# Minibinder variants against a Terrabacteria exonuclease domain-containing protein

The binder covered a patch made of a β-strand, a loop and neighbouring helices on an exonuclease domain-containing protein from the Terrabacteria group. All structures and substitution effects were computed predictions, not measurements.

Target sequence, possibly a single domain: MEKQTFIALDFKTANYKRTSICSVGMVKIVDNELMESFYTLVNPNDYFSQNNIRVHGIRPKDVFNAPTFDVVFPHMLDFIDGHPVVCHNAAFDMGVLHQSIKALNLKTPDITYFCSVQLARKTLQMPRYGLSHVMKFFNLDFNGHHNALADAKTCAMITYRLLRHYPSLDEVLLIYGESLQDKDY

Starting minibinder, 63 residues: MRVTIFFDKSQDRFVAEIIKDGLIRFEVLNKKELDDYLRRANDPEKLKKEMEENGEKFILELD

Folding the sequences together gives this model.
């Protein structure tokens, strides 16, 4: 029996810039089971917009003594461990990741990813595919706090439900998988 | 709980990687917090120097 392992990832940003990461949340799913979680605040070394604070509740004082992304990034790679990554609206999160790596003058790692919004749109028939709407479709609990770890967990839960409509994760990756190295951001 | 302490040369700061109940998170340590961890070592001053200069890590298994 093949094990299906994927990483759900969510970033929060301090402002409109894709380099302004202020928190990272990840969960590792192995055969439907949450095995590990990763969460850290990140010091973006940049300003916070009021709109972004309103959404995620992270303020400048919260990240003053948080690690910068150059410290966090290698640990993210270790956690991902070459497994596929899913994000809810992956174009945003992968753009954030890619531009933040380039800002550090580092080589883009070989990461395969897919988008749970895209997968939901191809699998379900719904008027909206936002995270809360897909949760309600699957009758999953919704805890209304928007932090990177909670959103990553939610992304993982809906992705597991969507994957049941396909023969395997490998099949989904064949059809919908993208490479971080192959995209211009 | 497992705590791994390392020196971040780019920011001239000590960082703790904390693993508890399957969750990994990071904290930048102030002087007091660092000293509280390092007193568990046989030679805290030597260890601190090795971490700063040679990338040595200090690993603790706590409660």
């Amino acid at each position: 029996m093949e094990k299906q392992t994927f990483i759900a990832l969510d970033f929060k940003t301090a402002n409109y810039k894709r380099t302004s990461i202020c928190s990272v949340g990840m969960v590792k799913i192995v055969d439907n089971e949450l095995m590990e979680s990763f969460y850290t605040l990140v010091n973006p070394n940049d300003y916070f917009s009021q709109n972004n604070i309103r959404v995620h509740g992270i303020r400048p004082k919260d990240v003053f003594n948080a690690p910068t992304f150059d410290v966090v990034f290698p640990h993210m790679l270790d956690f991902i461990d070459g497994h596929p990554v899913v994000c809810h609206n992956a174009a945003f999160d992968m753009g954030v990741l890619h531009q933040s790596i380039k800002a550090l003058n580092l080589k883009t790692p070989d990461i395969t990813y897919f988008c749970s919004v895209q997968l939901a749109r191809k699998t379900l028939q719904m008027p909206r595919y936002g995270l809360s709407h897909v949760m309600k479709f699957f009758n999953l609990d919704f805890n209304g706090h928007h932090n990177a770890l909670a959103d990553a967990k939610t992304c993982a839960m809906i992705t597991y439900r969507l994957l049941r409509h396909y023969p395997s994760l490998d099949e989904v990756l064949l059809i919908y998988g993208e490479s971080l190295q192959d995209k211009d951001y | 709980m497992r705590v791994t302490i390392f020196f971040d040369k780019s920011q001239d700061r000590f960082v703790a990687e904390i693993i508890k109940d399957g969750l990994i998170r990071f904290e930048v340590l102030n002087k007091k917090e660092l000293d509280d961890y390092l007193r568990r070592a046989n030679d805290p001053e030597k260890l601190k120097k090795e971490m700063e200069e040679n990338g040595e890590k200090f690993i603790l298994e706590l409660d």

Each variant was built on the best design so far, called the reference, and compared with it.

## 1. R25T

Binder R25 lay in strand 3, with no assignable contacts because the starting design could not be placed reliably. The predicted verdict on R25T was a gain, and it became the reference. T25 only grazed target Y39, so threonine may have helped through its small polar side chain and preference for strands.

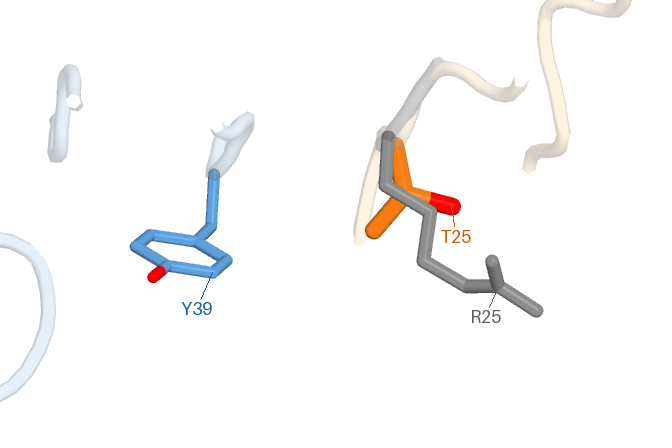
Binder R25T near target Y39, with the old side chain gray, the new one orange and target residues blue. Each close-up shows one of several predicted models, with close polar atoms joined by dashes; the text counts only contacts that most of the models share.

## 2. R13N

Binder R13, in strand 2, brushed target F64 and N65. R13N came out a loser for predicted binding. N13 made no lasting contact, although binder F26 gained packing against target P67. Asparagine was perhaps too short to reach the target loop.

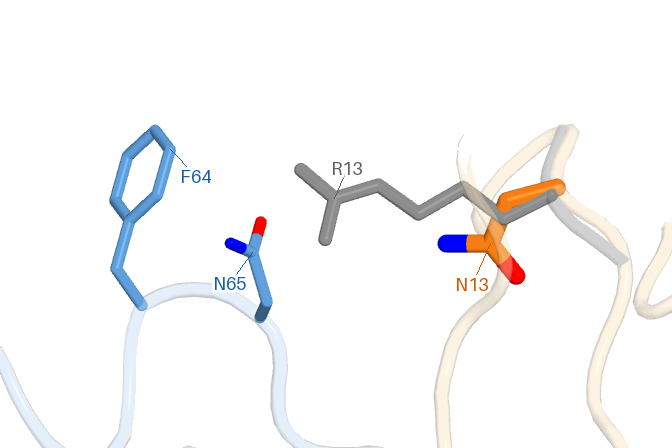
Binder R13N beside target F64 and N65.

## 3. V28F

Binder V28, in strand 3, rested against target loop residues N65, A66 and P67. Taken alone, V28F was expected to bind far less tightly than the reference. The binder no longer had a dependable placement, suggesting that the loop left no room for an aromatic ring.

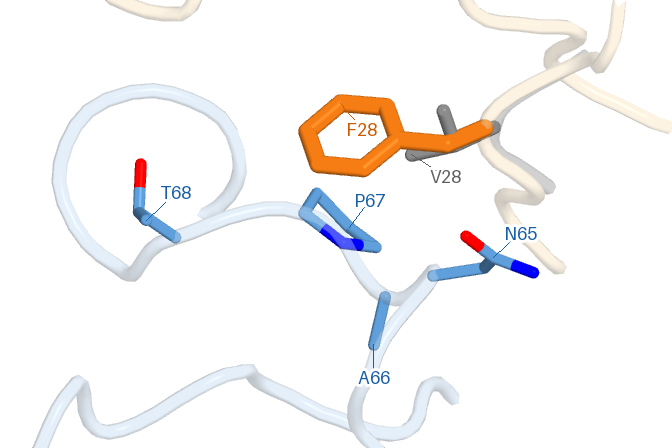
Binder V28F with target N65, A66, P67 and T68.

## 4. E17K

Binder E17, in strand 2, hydrogen-bonded to target H75. Carrying E17K, the binder formed a far stronger modelled interaction, and this variant became the reference. K17 kept a hydrogen bond to H75 and also packed against it, probably because lysine's longer hydrocarbon stem could lie along the ring.

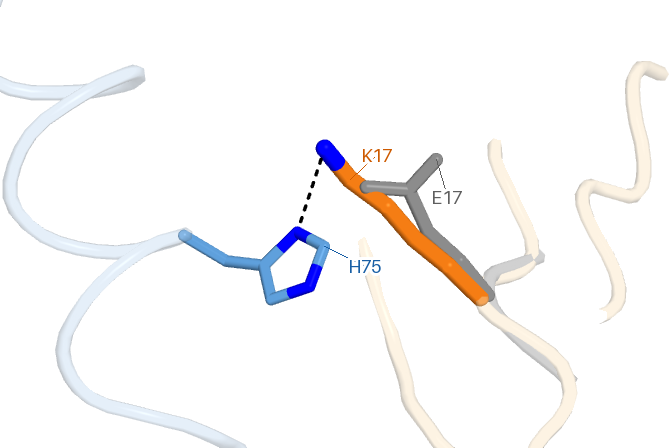
Binder E17K beside target H75.

## 5. L23F/F26N

In binder strand 3, L23 lay against target S37 and F38, while F26 contacted target F38, T40, P67 and H75. For L23F/F26N, predicted affinity fell steeply, and no reliable binding mode remained. Replacing a well-packed ring with a small amide was a plausible cause, though this pair alone could not separate the substitutions.

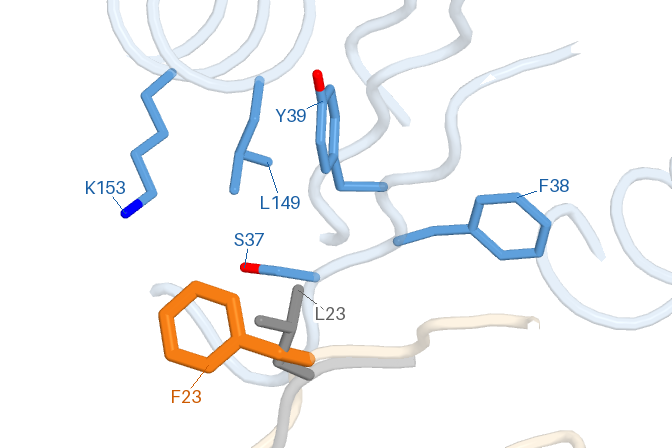
Binder L23F, with the variant laid onto the earlier design's pose, near target S37, F38, Y39, L149 and K153.

## 6. L23K

L23K put a charge where the binder's leucine met target S37 and F38. When it was tried, computed binding dropped sharply. K23 left both residues and touched target L149 instead, suggesting that a hydrophobic side chain sat better against the target strand.

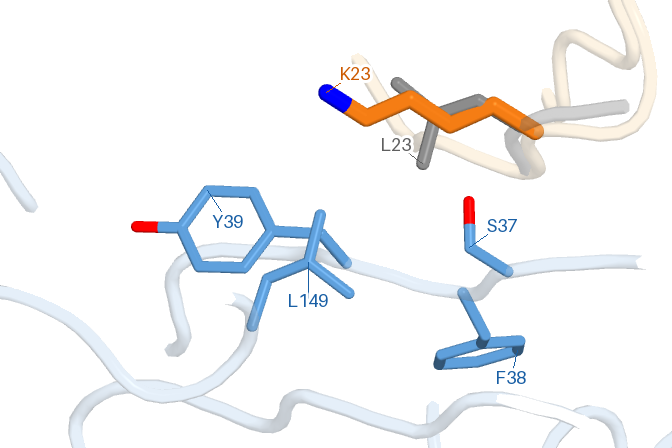
Binder L23K with target S37, F38, Y39 and L149.

## 7. I24M

Binder I24, in strand 3, formed backbone hydrogen bonds with target S37 and Y39 and packed against target F38 and F79. The predicted verdict on I24M was a large loss. M24 kept the backbone pairing and F38 but lost F79, and binder K17 lost its hydrogen bond to target H75. Branched isoleucine probably fitted the two phenylalanines better than flexible methionine.

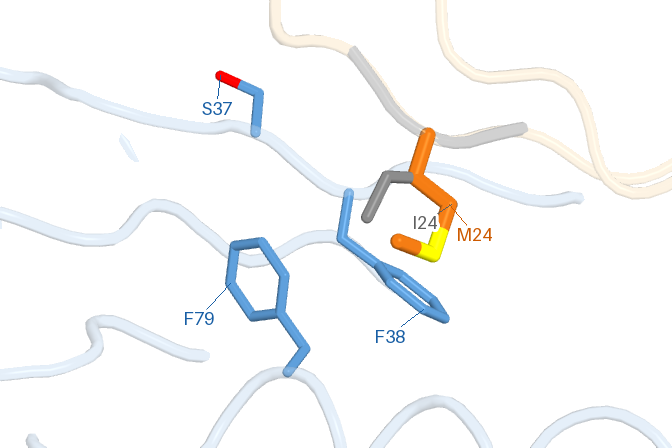
Binder I24M with target S37, F38 and F79.

## 8. S10R/F26Y

Binder loop residue S10 hydrogen-bonded to target D70, and binder F26 sat among target F38, T40, P67 and H75. S10R/F26Y was a heavy loser for predicted binding. The complex could not be modelled with confidence. Either the long arginine or the added tyrosine hydroxyl might have disrupted the fit.

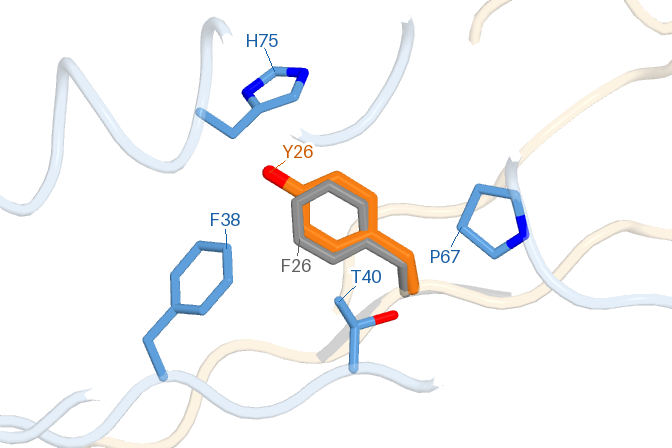
Binder F26Y among target F38, T40, P67 and H75.

## 9. D8N

Binder D8, in strand 1, touched target V71 and lay near the like charge of target D70. On its own, D8N was expected to bind less tightly than the reference. N8 still touched V71. Removing a repulsion would ordinarily help, so the contacts did not explain the loss.

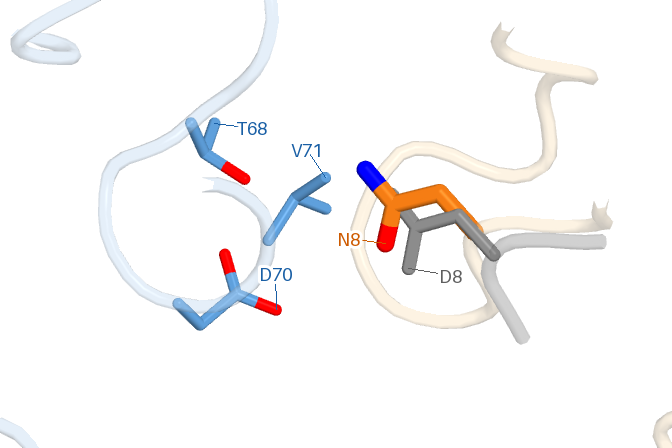
Binder D8N near target T68, D70 and V71.

## 10. L23F

Binder L23, which contacted target S37 and F38, became phenylalanine with no accompanying substitution. With L23F, the modelled interaction roughly matched that of the reference, which was retained. F23 packed against target S37 and Y39, and binder T25 gained a hydrogen bond to the Y39 backbone. This tolerance pointed to F26N, alone or in combination, as the problem in variant 5.

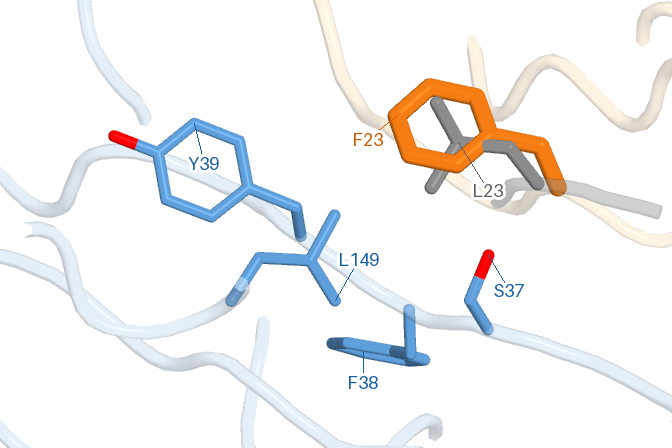
Binder L23F with target S37, F38, Y39 and L149.

## 11. K17L/L23T

Binder K17 both hydrogen-bonded to and lay along target H75, while binder L23 met target S37 and F38. For K17L/L23T, predicted affinity fell far below that of the reference. L17 kept the packing but could not form the hydrogen bond, and the shorter T23 reached only S37. Either loss could have mattered.

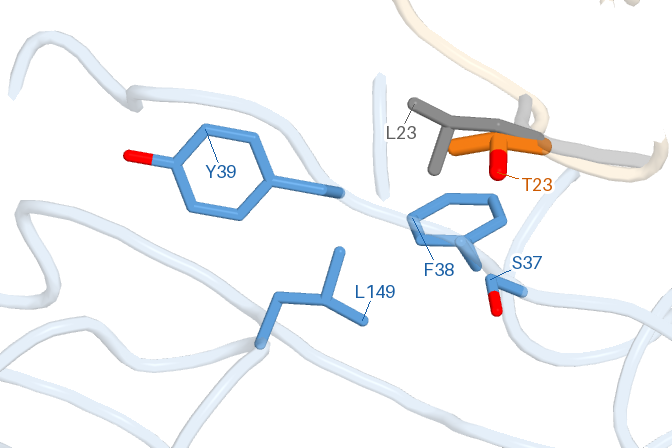
Binder L23T with target S37, F38, Y39 and L149.

## 12. T25I

Binder T25 made only glancing contact with target Y39. When T25I was tried, computed binding dropped steeply, and the binder's placement became uncertain. Both residues are β-branched, so strand preference seemed insufficient, and threonine's hydroxyl or smaller size may have counted.

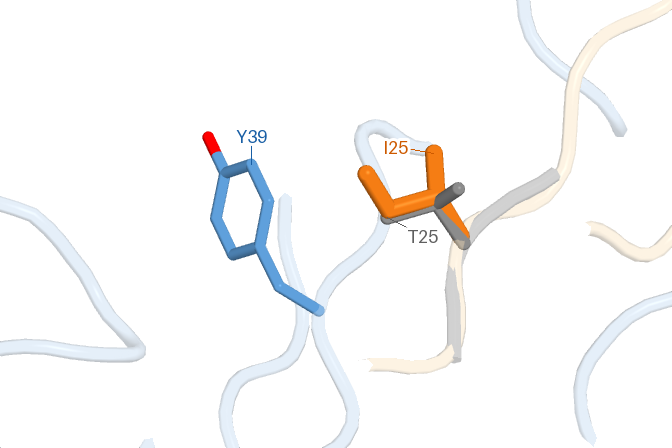
Binder T25I beside target Y39.

## 13. D8A/I19K

Binder D8 sat against target V71 and near the acidic D70, while binder I19, in strand 2, had no persistent contact. The predicted verdict on D8A/I19K was a gain, and the pair joined the reference.

A8 still touched V71, and K19 formed a salt bridge with target E36. Binder Q11 also gained hydrogen bonds to the backbone of target A66 and T68 and packed against P67. The salt bridge may have helped, and alanine may have let the binder loop settle closer, but neither substitution was tested alone.

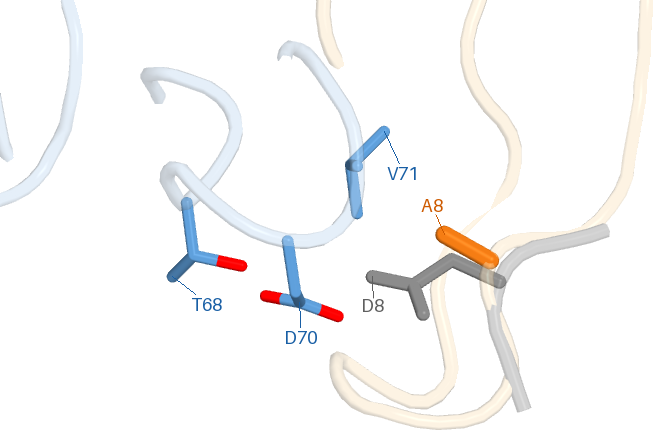
Binder D8A near target T68, D70 and V71.

## 14. A8Y

Binder A8 presented a methyl group to target V71. A8Y was a loser for predicted binding by a wide margin. Y8 touched target D70 as well as V71, but binder Q11 lost its contacts with target A66, P67 and T68. The bulky ring probably displaced the binder loop.

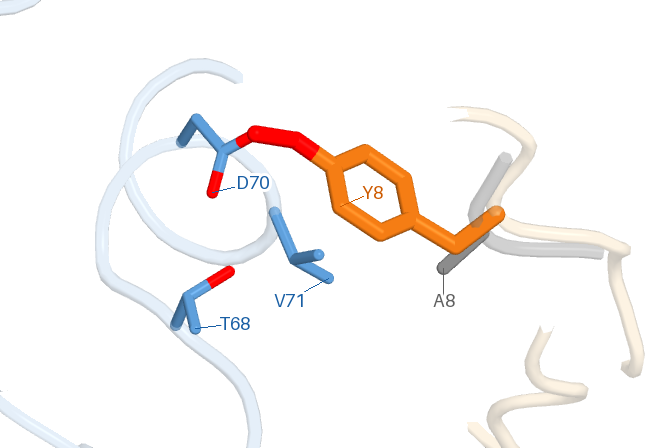
Binder A8Y near target T68, D70 and V71.

## 15. F14Y/F58Y

Binder F14, in strand 2, and F58, in strand 4, had no regular contact with the target. Taken together, F14Y/F58Y was expected to bind less tightly than the reference. Neither tyrosine engaged the target, so the contacts offered no explanation, although the hydroxyls might have disturbed the binder's own packing.

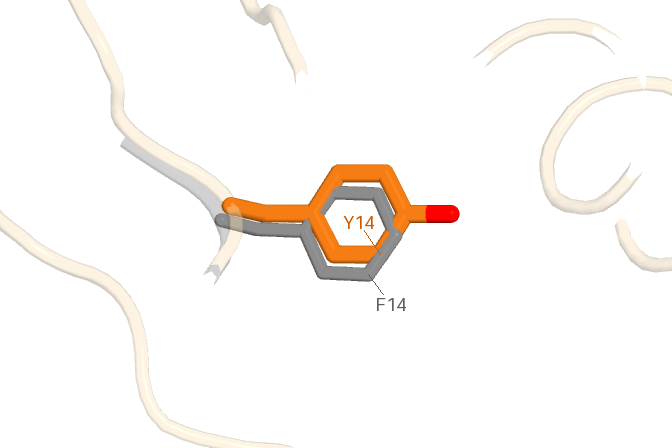
Binder F14Y, with no target residue close enough to draw.

## 16. R13E/V15A

In binder strand 2, R13 lightly touched target N65, and V15 grazed target V71. Carrying R13E/V15A, the binder formed a weaker modelled interaction than the reference. Both light contacts disappeared, as did the hydrogen bond from binder K17 to target H75. The shorter side chains may have left the strand less well seated, though their effects were not separated.

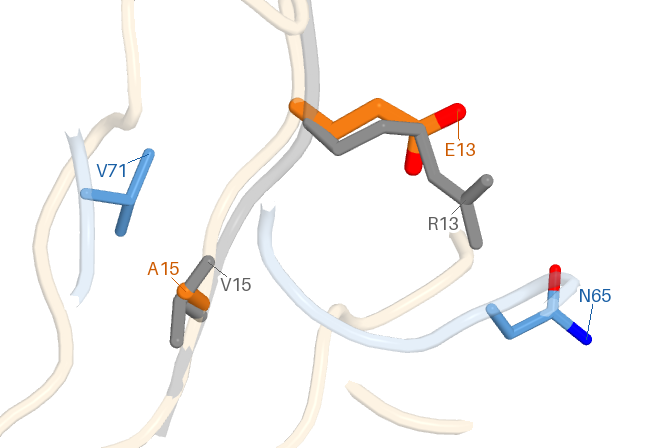
Binder R13E/V15A near target N65 and V71.

## The best design and what the predictions favored

Variant 13 was best overall. It carried D8A/E17K/I19K/R25T, ranked far above the start and had a confidently predicted interface.

Final sequence: MRVTIFFAKSQDRFVAKIKKDGLITFEVLNKKELDDYLRRANDPEKLKKEMEENGEKFILELD

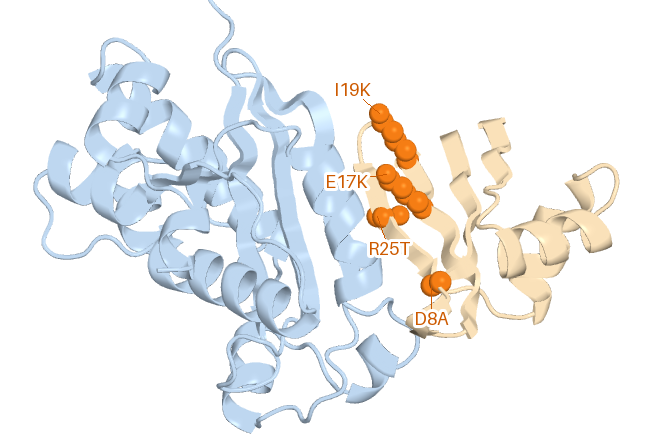
The whole final complex, with the target pale blue, the binder pale orange and side chains that differ from the start as orange spheres.

The predictions favored pairing with the target strand, through backbone bonds from binder G22 to target S37 and from binder I24 to target S37 and Y39. Hydrophobic binder side chains supported that pairing: leucine or phenylalanine at 23, isoleucine at 24 against target F38 and F79, phenylalanine at 26 against target F38, T40 and H75, and a compact valine at 28 against the target loop. Binder F6 and A8 covered target V71.

Polar contacts completed the interface. Binder K17 at target H75 gave the largest predicted gain, and threonine was preferred at binder position 25. The best design also matched binder K19 with target E36, binder S10 with target D70, and binder Q11 with the target loop backbone.

On the binder, the predictions disfavored aromatic bulk at 8 or 28, asparagine at 8 or 13, lysine at 23, methionine at 24, and arginine or isoleucine at 25. Replacing F26 also looked risky, although it was only tested alongside other substitutions.